# Nanobody substitutions against a peptidase M15C domain-containing protein

The target is a peptidase M15C domain-containing protein from Acidobacteriota.

Target sequence: MSQSLGADAVAPTRVITPPHGLDQIVTTFGNIFDYIREDHTLDPEWQAEALQQVPLPFALPLSWDRSRTVQRISCHKLLAQTCADIFLRIQSAGLQGQTTSFGGCFAFRPQRTGAKLSTHAWGIALDLNPESNAQGTAGNMNPRVVAIFKEVGFAWGGEWQGSKRDPMHFQFCTGY

Starting nanobody: EVQLVESGGGLVQAGGSLRLSCVASGIKLQFHILAWYRQPPGNERDWVATIFADYIYYADSVKGRFTVSRDNAKNTLYLQMNSLEPEDTATYYCWDQRHNIWGQGTLVTVSS

The two are predicted to dock like this:
């Protein structure tokens, strides 16, 4: 059986592959370690070179101050369209009510339960609904929201083992 | 060449204390995320503590008994271990995430 593609085939979608492990994260998203100053602060040139503000199609309450909302998030520039697409898909599926708060994307700090720099330091991780999705718990993240993140290449922390389990957390990498 | 060298392990009775050291060469520890791990006999390595800038985190099993610190002038990472228990018996390693470098380890044995 032969098959043919029509002349109106859709142009290839821009796709970045989630890196595996620290070396590929550094190669793909930048070597943040070169931006650490002697006083342990991050050189602001890191944010200027690596991050981008991404408008959201709807407002999200901040998990640390529920009286405030954001309609922009700061994420790695290579994931800007991917992050925008996630929230557009959430809106299109009528799932805005399943995203009760924004827990952060960019944060320069170590992981709280291990020795590694947080993937939030590269702006490649998103936390949603931390109030009901604490680390170490099963949480209650909506499965359709999880599926949307996975469809665009994010790994979900709710599948991790033991005390590392982090149902609020999504990251665009594996093997970290 | 980057190297980490642990020392200060030994035999100690339960309830006792030890101070482990990890001396670095080829890097300045103040710019690095540093950790102590331990490997009990016949088991996998377990995370013990992390230090970076003002961030200090401990595994639940050692909170209140162990203290990690850094001396930038000596380029040395420390682990002060108090109220030692037989379950703390392990080879202790320091680790630097930036280079993925481990020390050779120092054995701590806690007798009852």
């Amino acid at each position: 059986m032969s098959q043919s593609l029509g002349a109106d085939a859709v142009a290839p979608t821009r796709v970045i592959t989630p890196p595996h492990g620290l070396d590929q994260i550094v190669t793909t998203f930048g070597n943040i370690f070169d931006y650490i100053r002697e006083d342990h602060t991050l050189d602001p040139e890191w944010q200027a070179e690596a991050l981008q503000q991404v408008p959201l199609p709807f407002a999200l309450p901040l998990s640390w101050d529920r009286s405030r909302t954001v309609q922009r998030i700061s994420c790695h520039k290579l994931l800007a369209q991917t992050c925008a697409d996630i929230f557009l898909r959430i809106q299109s599926a009528g799932l805005q009510g399943q995203t009760t708060s924004f827990g952060g994307c960019f944060a320069f700090r170590p992981q709280r339960t291990g020795a590694k720099l947080s993937t939030h330091a590269w702006g490649i991780a998103l936390d949603l609904n931390p109030e009901s999705n604490a680390q170490g718990t099963a949480g209650n993240m909506n499965p359709r929201v999880v599926a949307i993140f996975k469809e665009v290449g994010f790994a979900w922390g709710g599948e991790w083992q033991g005390s590392k389990r982090d149902p609020m957390h999504f990251q665009f990498c594996t093997g970290y | 060449e980057v190297q980490l060298v642990e020392s200060g392990g030994g035999l100690v009775q339960a309830g006792g204390s030890l101070r482990l050291s990890c001396v670095a060469s080829g890097i300045k520890l103040q710019f690095h995320i540093l950790a102590w791990y331990r490997q009990p006999p016949g088991n996998e390595r377990d995370w013990v503590a992390t230090i970076f800038a003002d961030y200090i985190y401990y595994a639940d099993s050692v909170k209140g008994r162990f203290t990690v610190s850094r001396d930038n002038a000596k380029n040395t990472l420390y682990l002060q271990m108090n109220s030692l228990e037989p379950e703390d018996t392990a080879t202790y390693y320091c680790w630097d995430q930036r280079h993925n470098i481990w020390g050779q380890g120092t054995l701590v044995t806690v007798s009852s």

All structures here, and the effect of every substitution, are computed predictions rather than measurements.

## CDR3 and CDR2

Round 1 pairs p.Thr50Val with p.Arg98Lys (numbering is sequential, not by antibody scheme). Thr50 hydrogen-bonds to the backbone of target Gly114 and touches Ala115; Arg98 rests on target Phe33 and forms a salt bridge with Asp34. The variant is probably a much worse binder. No reliable pose emerges. Valine lacks threonine's hydroxyl and lysine has less reach than arginine, so either could be responsible.

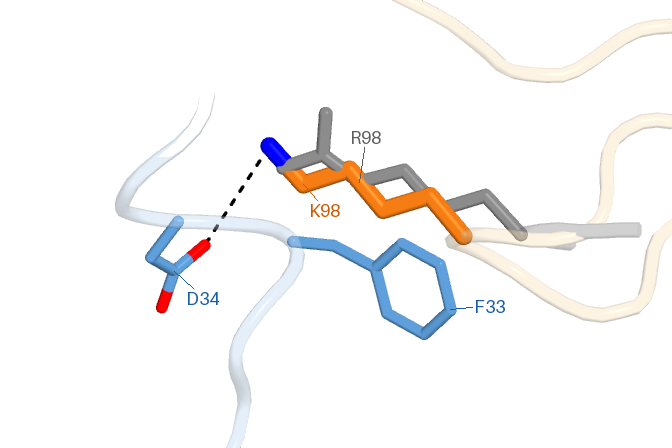
The p.Arg98Lys site beside Phe33 and Asp34, with the old side chain gray, the new one orange and target residues blue. In every panel, a dashed line is a polar contact in that particular model; the description keeps to bonds found in a majority of the models.

Round 2 examines p.Arg98Glu alone, at the same Phe33 and Asp34 contact. The predicted result is a loss relative to the running best, still the starting design. The pose is uncertain, but an acid facing target Asp34 plausibly turns attraction into repulsion.

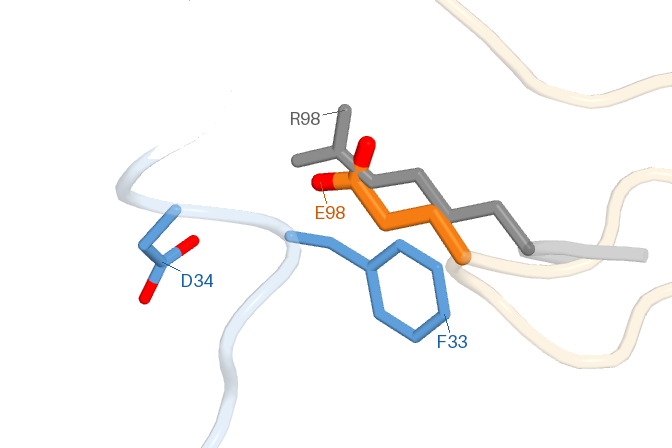
Binder p.Arg98Glu with target Phe33 and Asp34.

Round 3 combines p.Lys28Gln and p.Phe52Asn. Lys28 only grazes target Glu38, whereas Phe52 lies against Ile36, Phe108 and Pro110. Under these substitutions, predicted affinity moves sharply downward. With no dependable pose, the lost hydrophobic ring is the likelier, though unproven, cause.

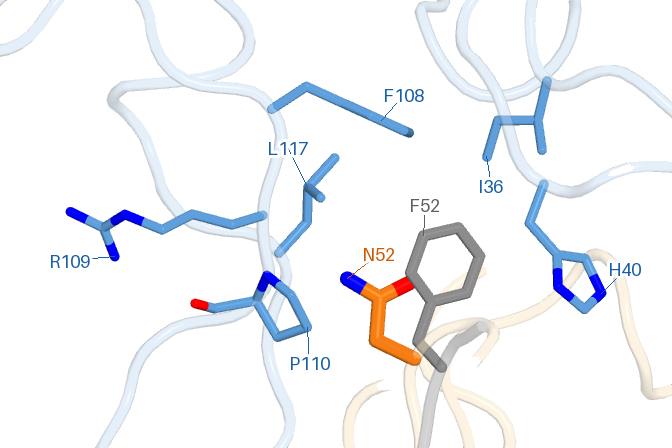
Binder p.Phe52Asn, laid onto the earlier pose, with target Ile36, Phe108 and Pro110.

## Around the target's His40

In round 4, consider p.Ala53Leu with p.Tyr55Phe. Ala53 touches only target His40, and Tyr55 lies on Arg109 and Pro110. The pair improves modelled binding and becomes the running best. Leu53 additionally reaches Ile36 and Phe108, while Phe55 keeps tyrosine's partners. Binder Gln30 trades its backbone hydrogen bond with His40 for a side-chain one, and Asp54 also bonds to His40. Fuller hydrophobic packing may explain the gain, though neither substitution is isolated.

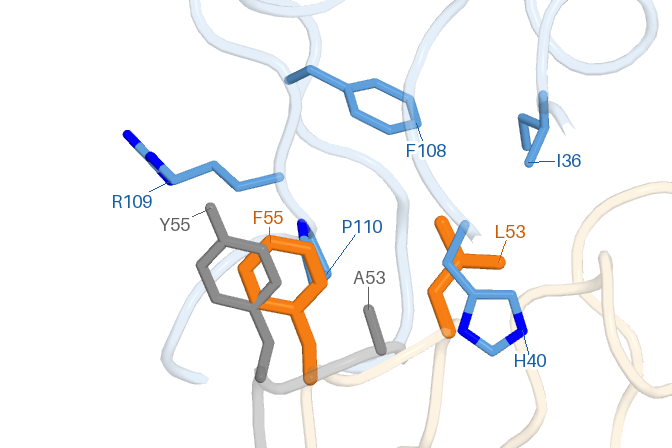
Binder p.Ala53Leu and p.Tyr55Phe with target Ile36, His40, Phe108, Arg109 and Pro110.

Round 5 makes p.Gln30Ser, at a residue that both contacts and hydrogen-bonds to target His40. This is probably a far worse binder. Ser30 hardly meets the histidine, suggesting that polarity is insufficient without glutamine's length.

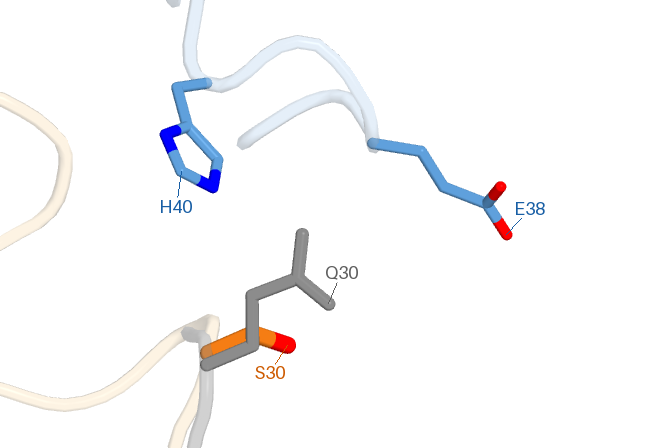
Binder p.Gln30Ser with target Glu38 and His40.

Round 6 tests p.Gln30Val, at that His40 contact, with p.Tyr57Phe, whose tyrosine covers target Pro110, Gln111 and Arg112. The predicted result is a large loss. No convincing pose remains. Valine cannot make glutamine's side-chain hydrogen bond, which might suffice as an explanation.

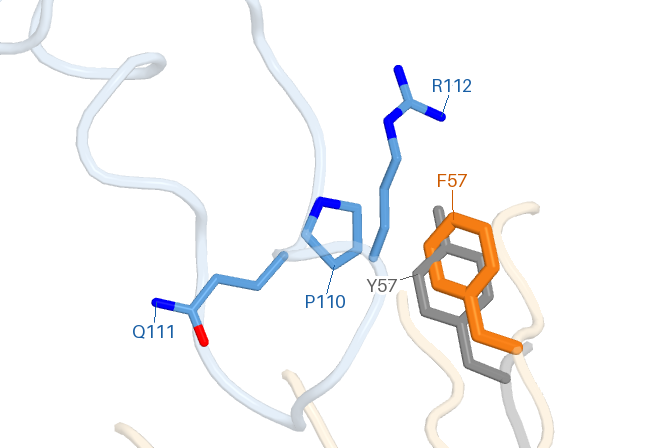
Binder p.Tyr57Phe with target Pro110, Gln111 and Arg112.

## The target's Pro110 loop and its neighbors

Round 7 joins p.Phe55Tyr to p.Tyr57Thr. Phe55 rests on target Arg109 and Pro110, and Tyr57 spans Pro110 to Arg112. Computed affinity falls steeply, and the binder cannot be placed reliably. Since the starting design accommodates Tyr55, suspicion falls on the short, polar threonine.

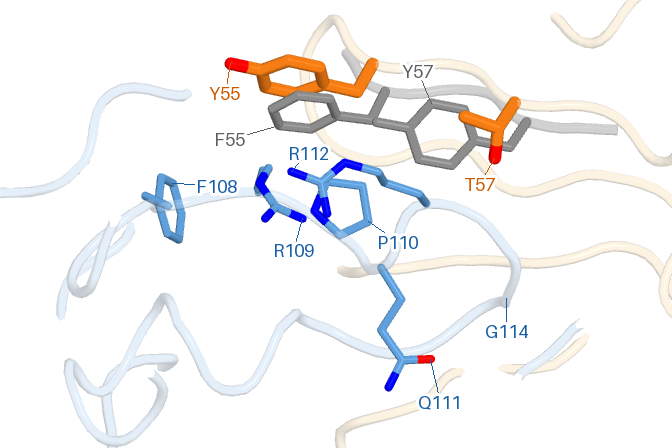
Binder p.Phe55Tyr and p.Tyr57Thr with target Arg109, Pro110, Gln111 and Arg112.

For round 8, take p.Leu53Trp and p.Tyr57Gln. Leu53 contacts target Ile36, His40 and Phe108, while Tyr57 covers Pro110 to Arg112. Together they worsen predicted binding. Trp53 keeps leucine's partners, but Gln57 merely skims the loop. Binder Phe52 leaves Ile36 and Phe108, and Gln30 loses its hydrogen bond. New CDR3 contacts with target Leu22, Asp23 and Phe33 apparently fail to compensate.

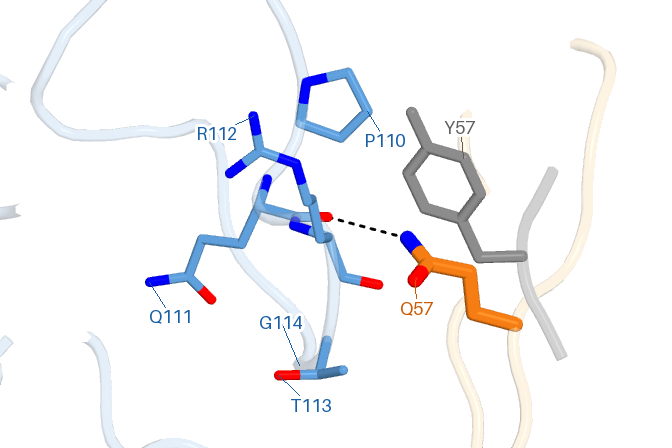
Binder p.Tyr57Gln along target Pro110 to Gly114.

Round 9 introduces p.Phe31Thr and p.Leu53Val. Phe31 lies against target Glu38, and Leu53 against Ile36, His40 and Phe108. The variant probably binds much less well. It has no trustworthy pose; shrinking both side chains may leave too little surface buried.

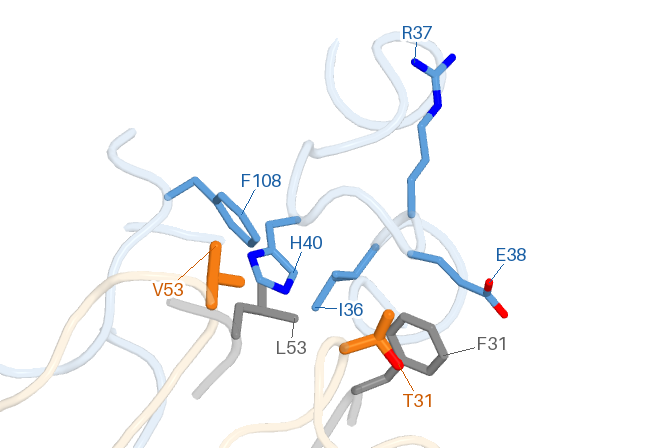
Binder p.Phe31Thr and p.Leu53Val with target Ile36, Glu38, His40 and Phe108.

Round 10 examines p.Ile33Leu, where isoleucine touches only target Leu117. The predicted result is a gain, and the substitution joins the running best. Leu33 contacts Pro110 and Lys116 as well as Leu117, although binder Thr50 leaves Ala115. The two isomers are equal in size, so the benefit presumably comes from shape.

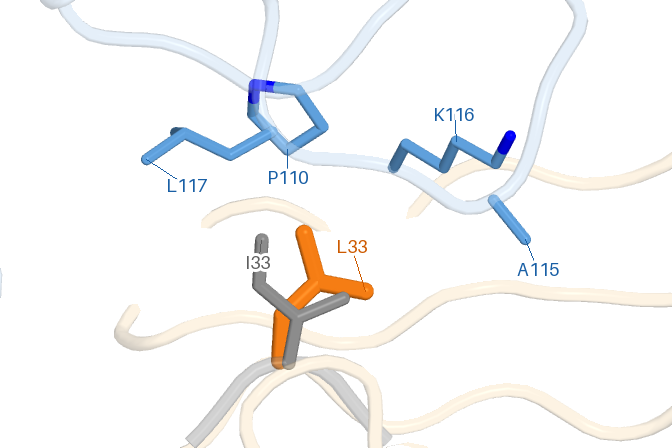
Binder p.Ile33Leu with target Pro110, Lys116 and Leu117.

Round 11 brings p.Asp54Arg and p.Tyr57Leu. Asp54 touches and hydrogen-bonds to target His40; Tyr57 still covers Pro110 to Arg112. Under this pair, predicted affinity moves upward, and both are carried forward. Arg54 bonds to the backbone of Asp39, and Leu57 retains Pro110 and Arg112. Binder Leu33 leaves Pro110, and Gln30 keeps only its hydrogen bond to His40. A positive charge may suit the acidic Glu38 and Asp39, but the credit cannot be divided.

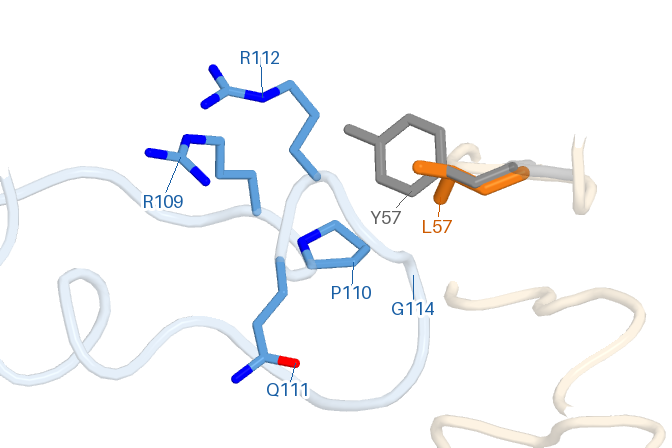
Binder p.Tyr57Leu with target Pro110, Gln111 and Arg112.

## The target's Phe33 to His40 segment and nearby loops

In round 12, consider p.Phe31Lys with p.Arg98Leu. Phe31 now lies on target Glu38 and His40, while Arg98 contacts only Phe33. Modelled binding worsens. Lys31 forms a salt bridge with Glu38 and a hydrogen bond to the Ile36 backbone, and Leu98 stays on Phe33. However, position 31 leaves His40 and Gln30 loses its bond there, which may outweigh the new polar contacts.

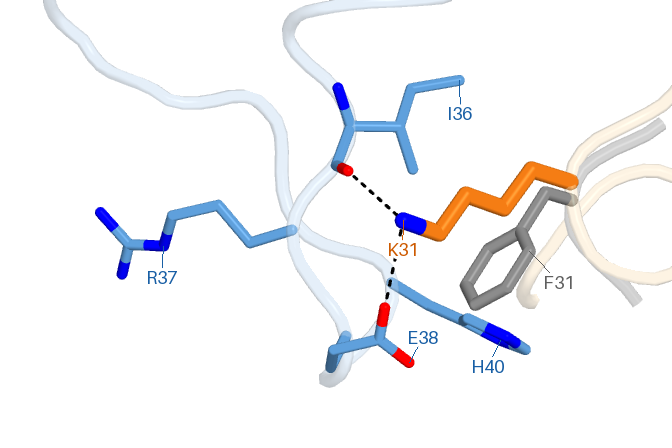
Binder p.Phe31Lys with target Ile36, Glu38 and His40.

Round 13 combines p.Leu33Phe and p.Leu53Tyr. Leu33 touches target Lys116 and Leu117; Leu53 touches Ile36, His40 and Phe108. This is probably a much poorer binder. Phe33 of the binder adds Pro110 and Ala115, while Tyr53 leaves Ile36 and bonds to the backbone of His40 and Thr41. The hydrogen bonds from Gln30 and Arg54 disappear, suggesting that the added bulk displaces neighbors.

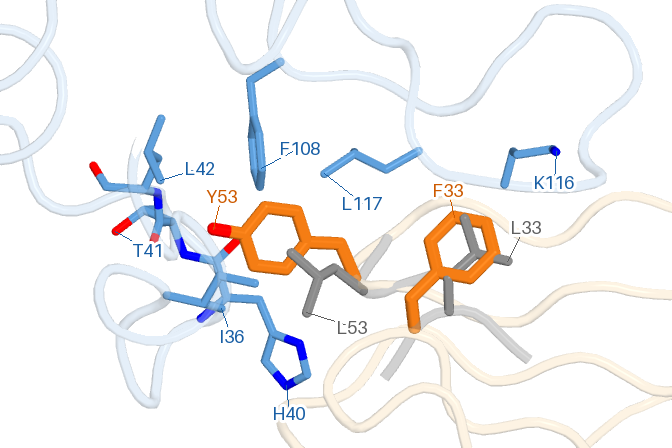
Binder p.Leu33Phe and p.Leu53Tyr with target Ile36, His40, Thr41, Phe108, Lys116 and Leu117.

Round 14 examines p.Arg98Trp alone, at the contact with target Phe33. The computed result is a heavy loss. No credible pose is available to explain it, though a rigid indole may fit poorly where a flexible, charged chain sits.

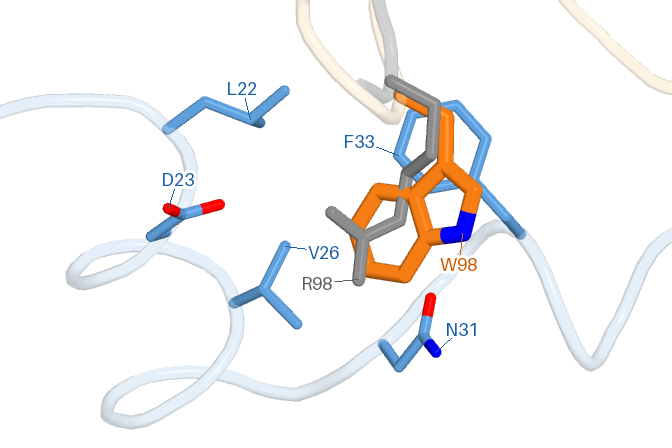
Binder p.Arg98Trp with target Leu22, Asp23, Asn31 and Phe33.

Round 15 pairs p.Leu53Phe with p.Phe55Asp. Leu53 meets target Ile36, His40 and Phe108, and Phe55 lies on Arg109 and Pro110. Predicted affinity drops sharply. Phe53 adds Thr41, but Asp55 touches only Pro110 and makes no salt bridge with Arg109. Gln30 and Arg54 again lose their hydrogen bonds. Crowding at 53 and the missing ring at 55 are both plausible causes.

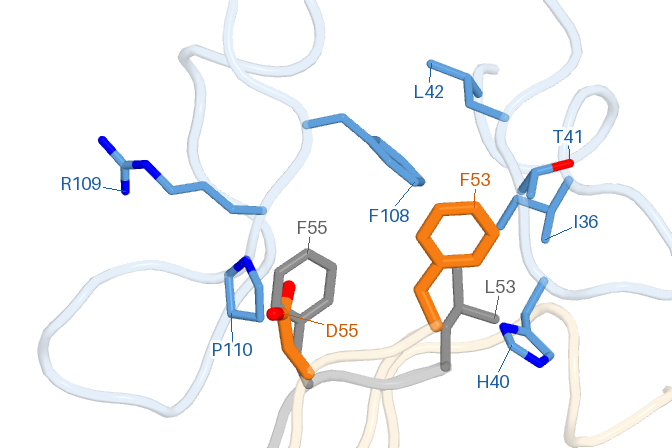
Binder p.Leu53Phe and p.Phe55Asp with target Ile36, His40, Thr41, Phe108, Arg109 and Pro110.

For round 16, take p.Phe52Gly and p.Arg98Lys. Phe52 contacts target Ile36, Phe108, Pro110 and Leu117, and Arg98 rests on Phe33. The pair greatly weakens predicted binding and leaves no reliable pose. Glycine presumably leaves a hydrophobic gap, although lysine may contribute.

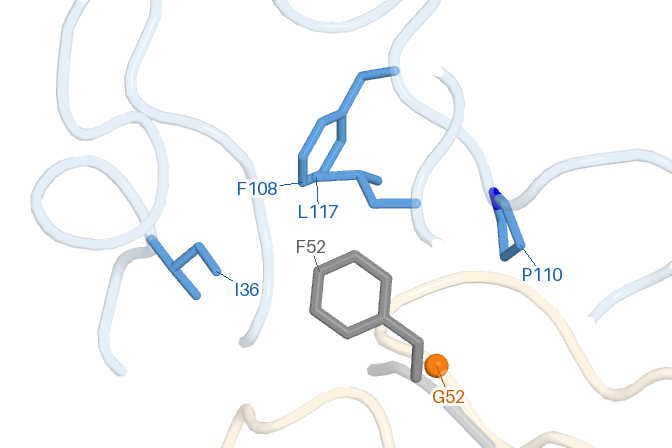
Binder p.Phe52Gly, laid onto the earlier pose, with target Ile36, Phe108, Pro110 and Leu117.

## What this target wants from a binder

The best design comes from round 11 and carries p.Ile33Leu, p.Ala53Leu, p.Asp54Arg, p.Tyr55Phe and p.Tyr57Leu. It has a confidently modelled interface and is predicted to bind far better than the starting nanobody.

Final sequence: EVQLVESGGGLVQAGGSLRLSCVASGIKLQFHLLAWYRQPPGNERDWVATIFLRFILYADSVKGRFTVSRDNAKNTLYLQMNSLEPEDTATYYCWDQRHNIWGQGTLVTVSS

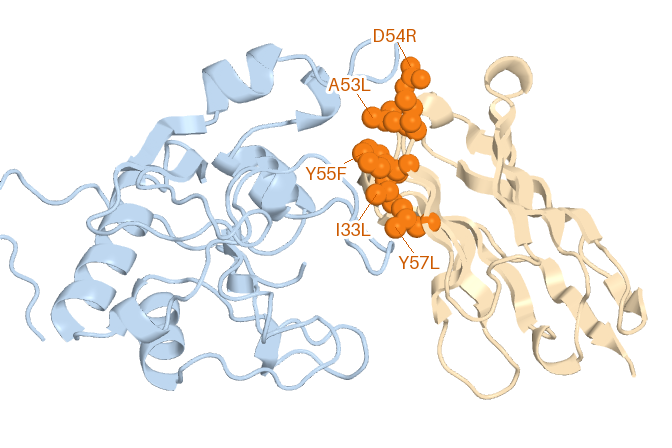
The whole final complex, with the target pale blue, the binder pale orange and side chains that differ from the start as orange spheres.

The predictions favor a hydrophobic CDR2 face. Binder Phe52 and Leu53 cover target Ile36 and Phe108, while Phe55 and Leu57 lie along Arg109, Pro110 and Arg112. In CDR1, leucine at 33 suits target Lys116 and Leu117 better than isoleucine does.

Around this core, they favor long polar side chains: Gln30 reaching target His40, with Phe31 alongside, and Arg54 reaching the Asp39 backbone. Arginine at 98, against target Phe33, is preferred to glutamate or tryptophan. The design also retains hydrogen bonds from Thr50 to the Gly114 backbone and from Gln97 to Tyr176 and the Leu117 backbone, though neither is tested alone.

The predictions argue against shortening Gln30. On the weaker evidence of paired substitutions, they also disfavor removing the rings at 31, 52 or 55, placing an aromatic at 53, or putting threonine or glutamine at 57. Added contacts are no guarantee of improvement: every modelled pose that loses the hydrogen bond between Gln30 and target His40 is predicted to bind worse.